Reshaping a minibinder for a GNAT family acetyltransferase

The binder covers an exposed strand edge and the neighbouring helical surface of a GNAT family acetyltransferase from Propionibacteriaceae. All structures and binding outcomes here come from a computer model, and none was measured experimentally.

Target sequence: MDPDEVASVAKAHIVMQAATYAPYAQGDFTAQLYDSLDARIPDMLKTDRVMVAKNAWGNIVAVGMAGDGPEHWEQPDDPSFVWPSVTRYLKTLFTMPGTHGSGLGTAMLEAVLPDGEAAYLWTMTENPRAIRFYEKHGFAPDGYGKIAVGFGNMQMIRMVRNPDVGTDGVGVLVDEAI

Starting binder, 68 residues: MIIFELASSKTGTLRKVGASPDGEIYISKEAKENITKEDVDIFTRAFKNFLNKENLEKLKKELEKALK

Predicted complex (target, then binder):
Amino acid sequence: MDPDEVASVAKAHIVMQAATYAPYAQGDFTAQLYDSLDARIPDMLKTDRVMVAKNAWGNIVAVGMAGDGPEHWEQPDDPSFVWPSVTRYLKTLFTMPGTHGSGLGTAMLEAVLPDGEAAYLWTMTENPRAIRFYEKHGFAPDGYGKIAVGFGNMQMIRMVRNPDVGTDGVGVLVDEAI
Amino acid sequence: MIIFELASSKTGTLRKVGASPDGEIYISKEAKENITKEDVDIFTRAFKNFLNKENLEKLKKELEKALK
Repeated sequence: MDPDEVASVAKAHIVMQAATYAPYAQGDFTAQLYDSLDARIPDMLKTDRVMVAKNAWGNIVAVGMAGDGPEHWEQPDDPSFVWPSVTRYLKTLFTMPGTHGSGLGTAMLEAVLPDGEAAYLWTMTENPRAIRFYEKHGFAPDGYGKIAVGFGNMQMIRMVRNPDVGTDGVGVLVDEAI
Repeated sequence: MIIFELASSKTGTLRKVGASPDGEIYISKEAKENITKEDVDIFTRAFKNFLNKENLEKLKKELEKALK
């Protein structure tokens, strides 16, 4: 990716996060988002799949990112960490408010996690629109939640889609017939 | 016109594909040189809700021409 393109996408992502989370987040959240810009650039470059949507005027209207988890912020070394049943991770999915109801969110999700790919994600408990969207696409809470320390201290829930989706010939179950 | 731009950590190249409801298609130089079969499937699914069946098939065929 061109460095100016990566920076533009990272900035658009910050704007979308601020619009979504600032009403619920603690501390100087919006300022913390903008202070994170330089760190976001290398993070995006190492992300397995990134999709961006632009309108006819060249404005970024959606960002989607997927890779494998867990990420550092999830604290996988903590003894209380509950491992997700799948490793694929929806890192982010945002669409601009003016695009809601247009099918853009579905298009972005299908682009970064195609064909109902098994995956998990974190979403804010106080975001019923996002929860409803993910449920429509086969995600369900797996019963694990945590506080996003360092990201506005928001209460998050983890959601999982298709935890049993692997190739049928690979998933060997141990049963009484061994 | 909506333009989708796809990148991955392995390629780093931003593949850009645009299409309009009236049948205009844009495929960036990077997409023409680097598009994979998986990319064709991804872009076709991304445009599914924005194009009629005829224009979606037209786009898919144009992307398939870029496959090597």

The binder's first strand pairs with the target's strand through backbone hydrogen bonds, with Phe4 resting among target Met51, Ala53, Leu104, Ala107 and Met108. Its second helix and the following loop lie against the target's helix. Each variant is compared with the working design, the best so far, and residues belong to the binder unless marked as the target's.

The first variant has methionine in place of Ile3, isoleucine in place of Ser9 and leucine in place of Arg45. It scores below the starting design. Met3 keeps its backbone bond, but Ile9 loses one to target Thr47, and Leu45 gives up a salt bridge to target Asp115 for little contact in return. Either loss may contribute.

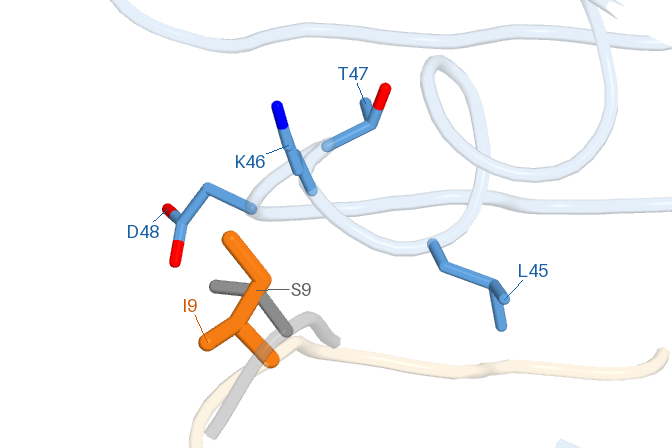
Isoleucine in place of Ser9 beside target Lys46, Thr47 and Asp48, with the old side chain gray, the new orange and target residues blue. Each close-up shows one of several predicted models, with close polar atoms joined by dashes; the text follows the consensus of the predictions, so the two can differ.

With tyrosine in place of Phe4, glycine in place of Glu5 and leucine in place of Phe50, predicted binding is greatly reduced. Tyr4 brings a hydroxyl into a nonpolar patch, Gly5 cannot form the salt bridge to target Lys54, and Leu50 loses touch with target Leu104.

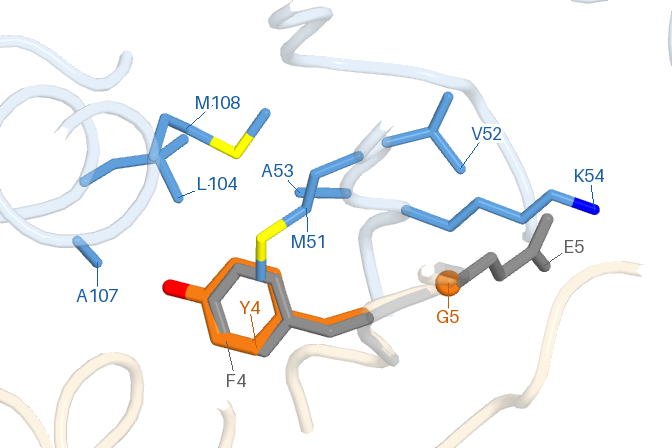
Tyrosine in place of Phe4 and glycine in place of Glu5, near target Met51, Lys54 and Leu104.

Tyrosine in place of Ala7, lysine in place of Ser9 and arginine in place of Asn49 together improve predicted binding, and all are carried forward. Alanine's side chain reached only target Met1, whereas Tyr7 also lies against target Leu45 and Val50 and hydrogen-bonds to that leucine's backbone. Arg49 gains a salt bridge to target Glu110. These gains plausibly outweigh Lys9's lost backbone bond to target Thr47.

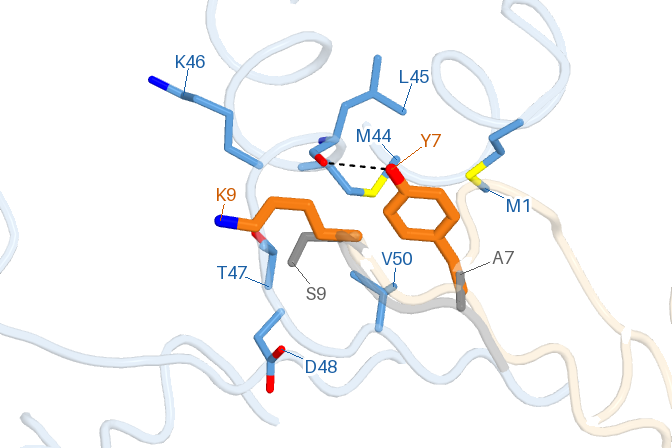
Tyrosine in place of Ala7 and lysine in place of Ser9, near target Met1, Leu45, Asp48 and Val50.

Next come valine in place of Ile3, tryptophan in place of Phe4 and glutamine in place of Arg49. Predicted binding is essentially unchanged, so the working design stays. Val3 keeps the backbone bond, Trp4 occupies the same nonpolar patch, and Gln49 still touches target Thr106 without the salt bridge. The patch seems to have room for a larger ring.

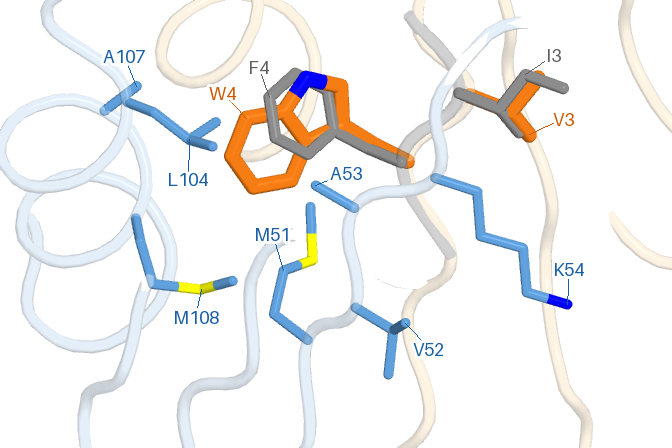
Tryptophan in place of Phe4 and valine in place of Ile3, near target Met51, Lys54 and Leu104.

A variant with aspartate in place of Glu5, methionine in place of Arg45 and tyrosine in place of Phe50 underperforms in silico. Asp5 retains glutamate's contacts, Met45 trades its salt bridge for contact with target Glu110, and Tyr50 leaves target Ala107 but bonds to the backbone of target Leu104. These exchanges do not clearly explain the decline.

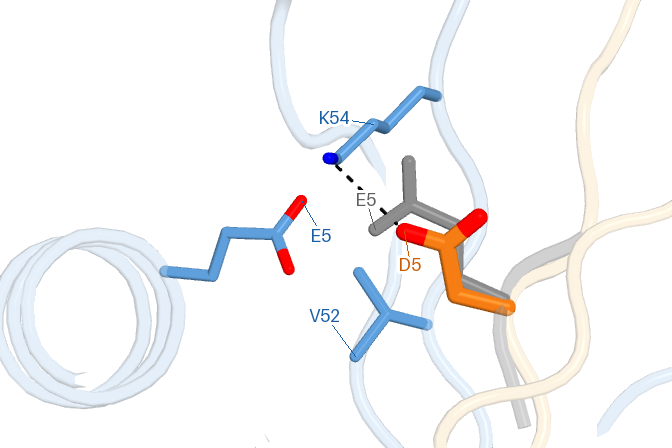
Aspartate in place of Glu5, beside target Glu5, Val52 and Lys54.

Leucine in place of Ile2, aspartate in place of Phe4 and methionine in place of Arg45 make the binder far less likely to bind, by the model, which finds no reliable placement for it. Asp4 is the likeliest cause, since burying a charge where a ring met nonpolar side chains is costly.

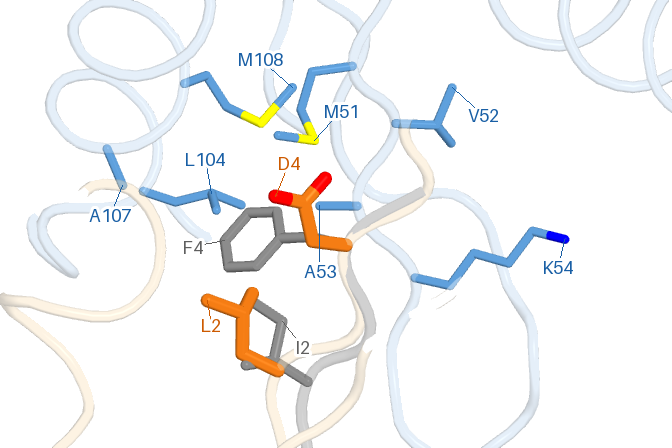
Aspartate in place of Phe4 and leucine in place of Ile2, overlaid on the earlier pose near target Met51, Ala53 and Leu104.

With asparagine in place of Ile3, arginine in place of Ile42 and alanine in place of Arg49, the design scores far below the working design. Ile42 lay against target Arg49 and Ala111, and arginine there brings two positive charges close, a probable penalty. Ala49 cannot bridge to target Glu110, and Tyr7 loses its hold on target Leu45.

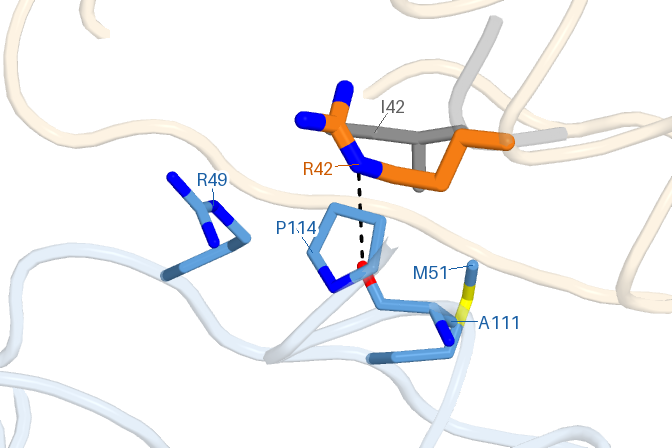
Arginine in place of Ile42, near target Arg49, Met51 and Ala111.

Proline in place of Leu14, proline in place of Arg45 and tyrosine in place of Ala46 sharply reduce predicted binding. Tyr46 adds contacts along the target's helix, but Pro14 leaves target Met1 and Glu5, and Pro45 makes no lasting contact. Proline lacks a backbone hydrogen-bond donor, so it may distort both the binder's second strand and its helix.

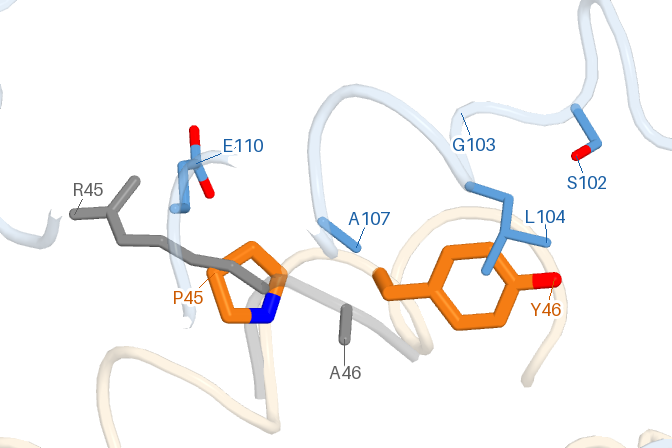
Tyrosine in place of Ala46 and proline in place of Arg45 near target Leu104, Ala107 and Glu110, with the old binder overlaid on the new pose.

Aspartate in place of Leu6 and histidine in place of Arg49 score level with the working design and are not kept. Asp6 still touches target Met51 but leaves target Arg49. His49 replaces the salt bridge to target Glu110 with a hydrogen bond, again suggesting that this charge pair is dispensable.

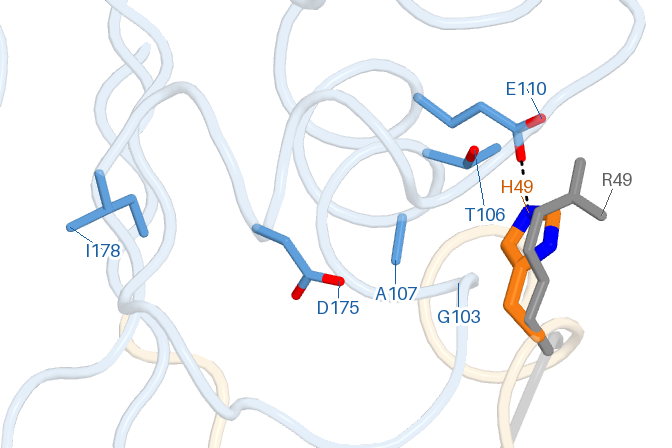
Histidine in place of Arg49, near target Thr106, Ala107 and Glu110.

Phenylalanine in place of Tyr7 and glutamate in place of Arg45 leave predicted binding about the same, and the working design stands. Phe7 keeps the ring contacts without the hydroxyl's bond, so the ring probably matters more. Glu45 loses the salt bridge and approaches the like charge of target Glu110 at no evident net cost.

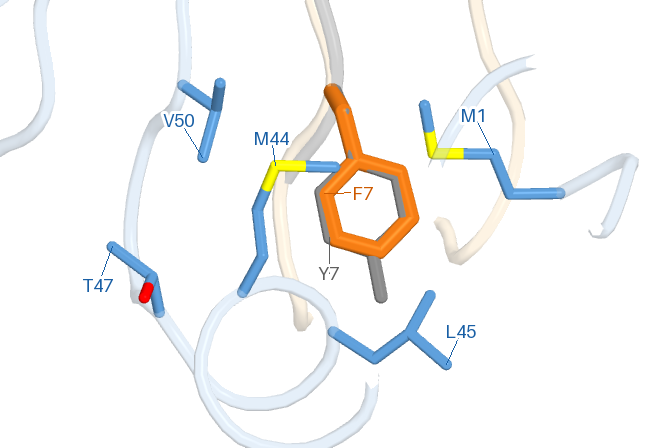
Phenylalanine in place of Tyr7, among target Met1, Leu45 and Val50.

The variant with threonine in place of Phe4, glutamine in place of Tyr7 and methionine in place of Leu14 underperforms badly in silico. The model cannot settle on a pose. Both rings on the first strand give way to polar side chains, which probably removes much of its nonpolar grip.

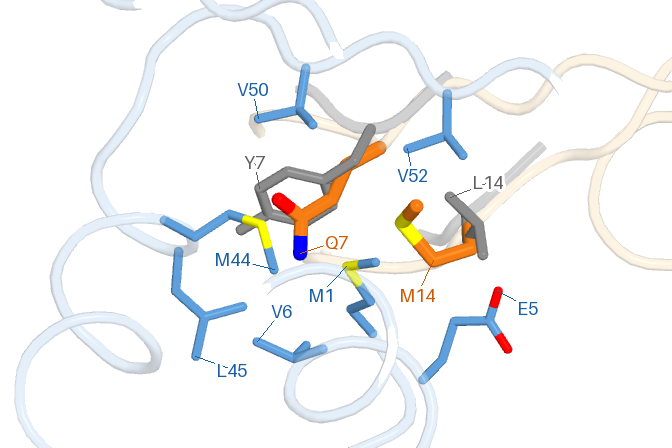
Glutamine in place of Tyr7 and methionine in place of Leu14, overlaid on the earlier pose near target Met1, Leu45 and Val50.

With leucine in place of Ile2, arginine in place of Ser8 and isoleucine in place of Arg45, the binder is more likely to bind, by the model, and becomes the working design. Leu2 remains marginal, Arg8 meets target Arg49 despite their like charges, and Ile45 rests on target Glu110 instead of bridging to target Asp115. Lys9 gains contact with target Asp48. The source of the improvement is unclear from these contacts.

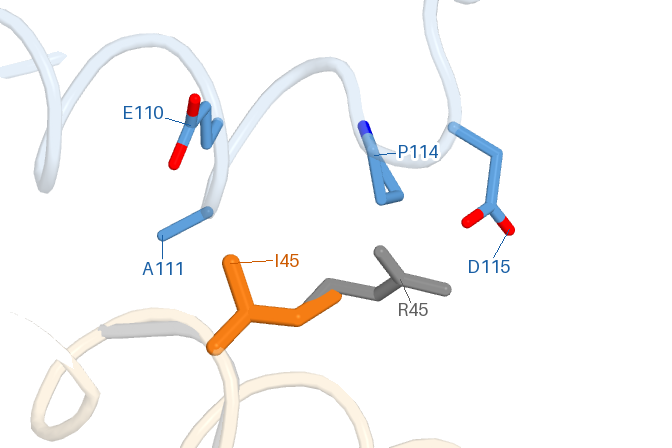
Isoleucine in place of Arg45, near target Glu110 and Asp115.

Glutamine in place of Glu5, tyrosine in place of Arg8 and leucine in place of Lys10 reduce predicted binding. Gln5 forms hydrogen bonds but no salt bridge to target Lys54, while Tyr8 and Leu10 make little or no contact. Gly12 also loses its backbone bond to target Met1, suggesting a looser fit.

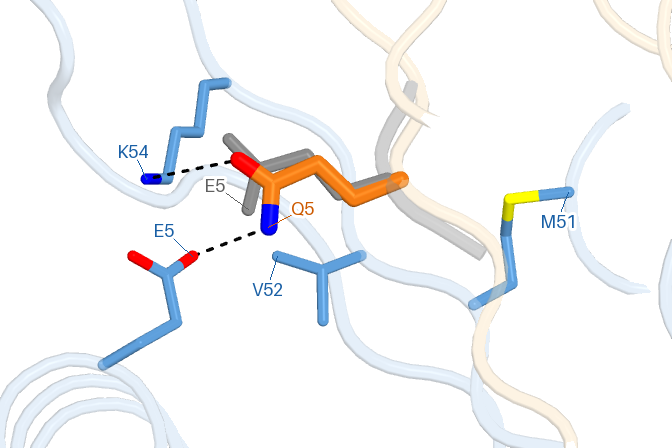
Glutamine in place of Glu5, beside target Glu5 and Lys54.

Arginine in place of Ala46 and glutamine in place of Phe50 score far below the working design, with no dependable pose. Ala46 only grazed target Met51, Ala107 and Ala111, and Phe50 covered target Leu104 and Ala107. Long polar side chains probably suit this nonpolar surface poorly.

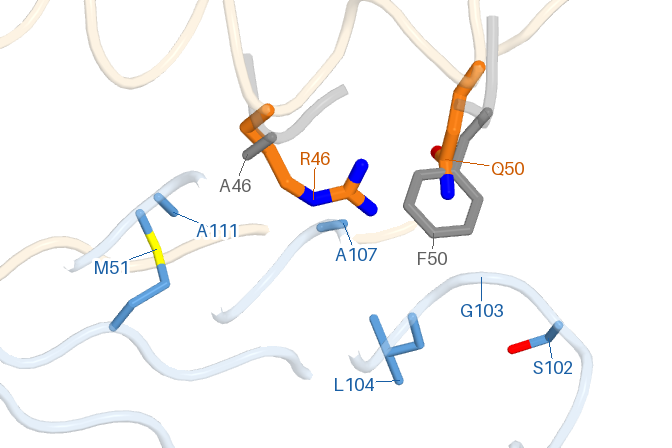
Arginine in place of Ala46 and glutamine in place of Phe50, near target Leu104, Ala107 and Ala111.

With glutamine in place of Leu2, leucine in place of Glu38 and leucine in place of Ala46, predicted binding falls steeply. The binder adopts a different pose, with Leu38 on the target's helix and the salt bridge to target Arg49 gone. Leu46 now touches target Leu104, and its bulk may help force the shift.

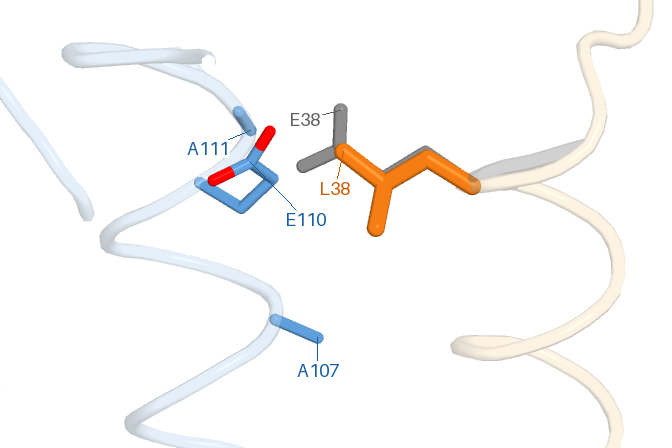
Leucine in place of Glu38 near target Ala107, Glu110 and Ala111, with the old binder overlaid on the new pose.

Tyrosine in place of Glu38 and phenylalanine in place of Ala66 outperform the working design in silico, and both are kept. Tyr38 swaps the salt bridge to target Arg49 for a hydrogen bond and reaches target Leu173, Val174 and Asp175, while Ile42 gains target Pro114. Phe66 makes no lasting contact, so the wider footprint is the likelier reason, although the edits are not tested separately.

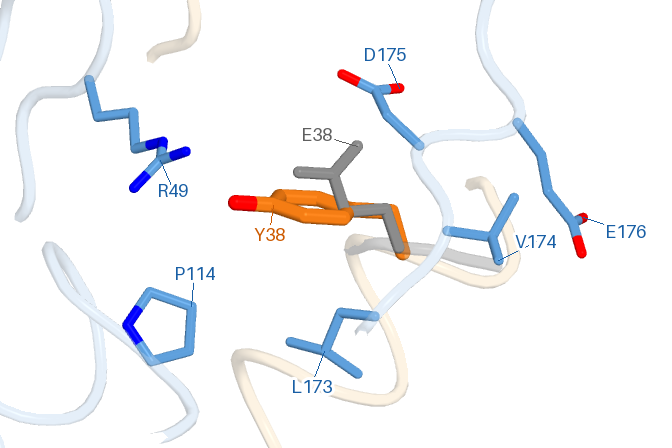
Tyrosine in place of Glu38, near target Arg49, Leu173, Val174 and Asp175.

Lysine in place of Glu5, glutamine in place of Tyr7 and phenylalanine in place of Tyr38 make binding much less likely, by the model. Lys5 bridges to target Glu5 but faces the like charge of target Lys54. Gln7 loses target Leu45 and the side-chain contact with target Val50, and Phe38 loses the hydrogen bond and much of the target's tail. All three may contribute.

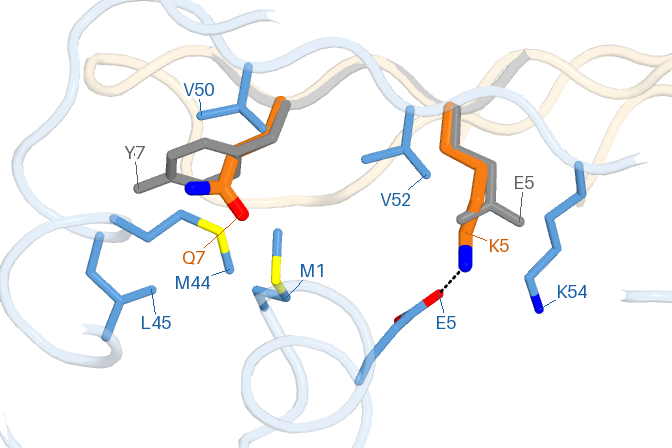
Glutamine in place of Tyr7 and lysine in place of Glu5, near target Glu5, Leu45, Val50 and Lys54.

A variant with tyrosine in place of Leu6, asparagine in place of Arg8 and tryptophan in place of Phe50 scores below the working design. Tyr6 adds contact with target Arg49, but Tyr38 loses its hydrogen bond there. Asn8 gives up the salt bridge that Arg8 now makes with target Asp175, and Trp50 shifts from target Ala107 toward target Gly103. The lost polar bonds may outweigh the gains.

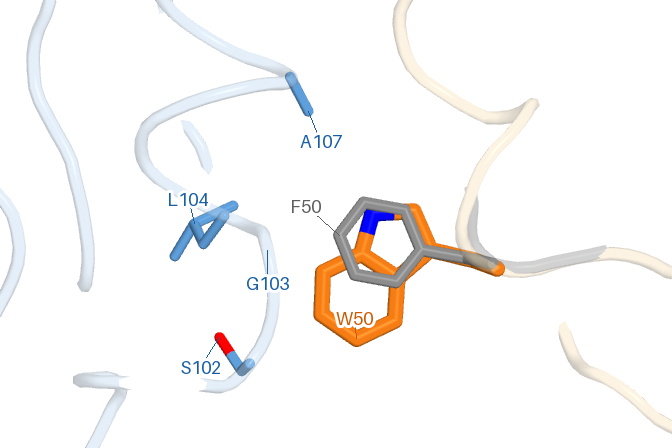
Tryptophan in place of Phe50, near target Gly103, Leu104 and Ala107.

The best design overall carries Leu2, Tyr7, Arg8, Lys9, Tyr38, Ile45, Arg49 and Phe66. It scores far above the start, with a confidently predicted interface.

Final binder: MLIFELYRKKTGTLRKVGASPDGEIYISKEAKENITKYDVDIFTIAFKRFLNKENLEKLKKELEKFLK

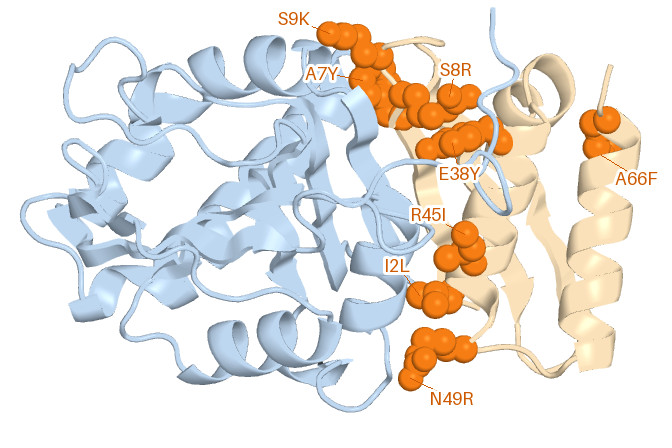
The whole final complex, with the target pale blue, the binder pale orange and side chains that differ from the start as orange spheres.

For this target, the predictions favor a strand paired with the exposed edge and anchored by two rings: phenylalanine or tryptophan at binder position 4, against target Met51 and Leu104, and tyrosine or phenylalanine at 7, against target Leu45 and Val50. They also favor Glu5 beside target Lys54, nonpolar Ile42 and Phe50 on the target's helix, a small residue at 46, and Tyr38 and Arg8 reaching the target's tail. Positions 6, 45 and 49 appear more tolerant.

Since edits come in groups, each preference is an inference. The predictions argue against small or polar replacements for the anchoring rings, bulk at 46, positive charge at 5 or 42, and proline within the binder's strands or helices.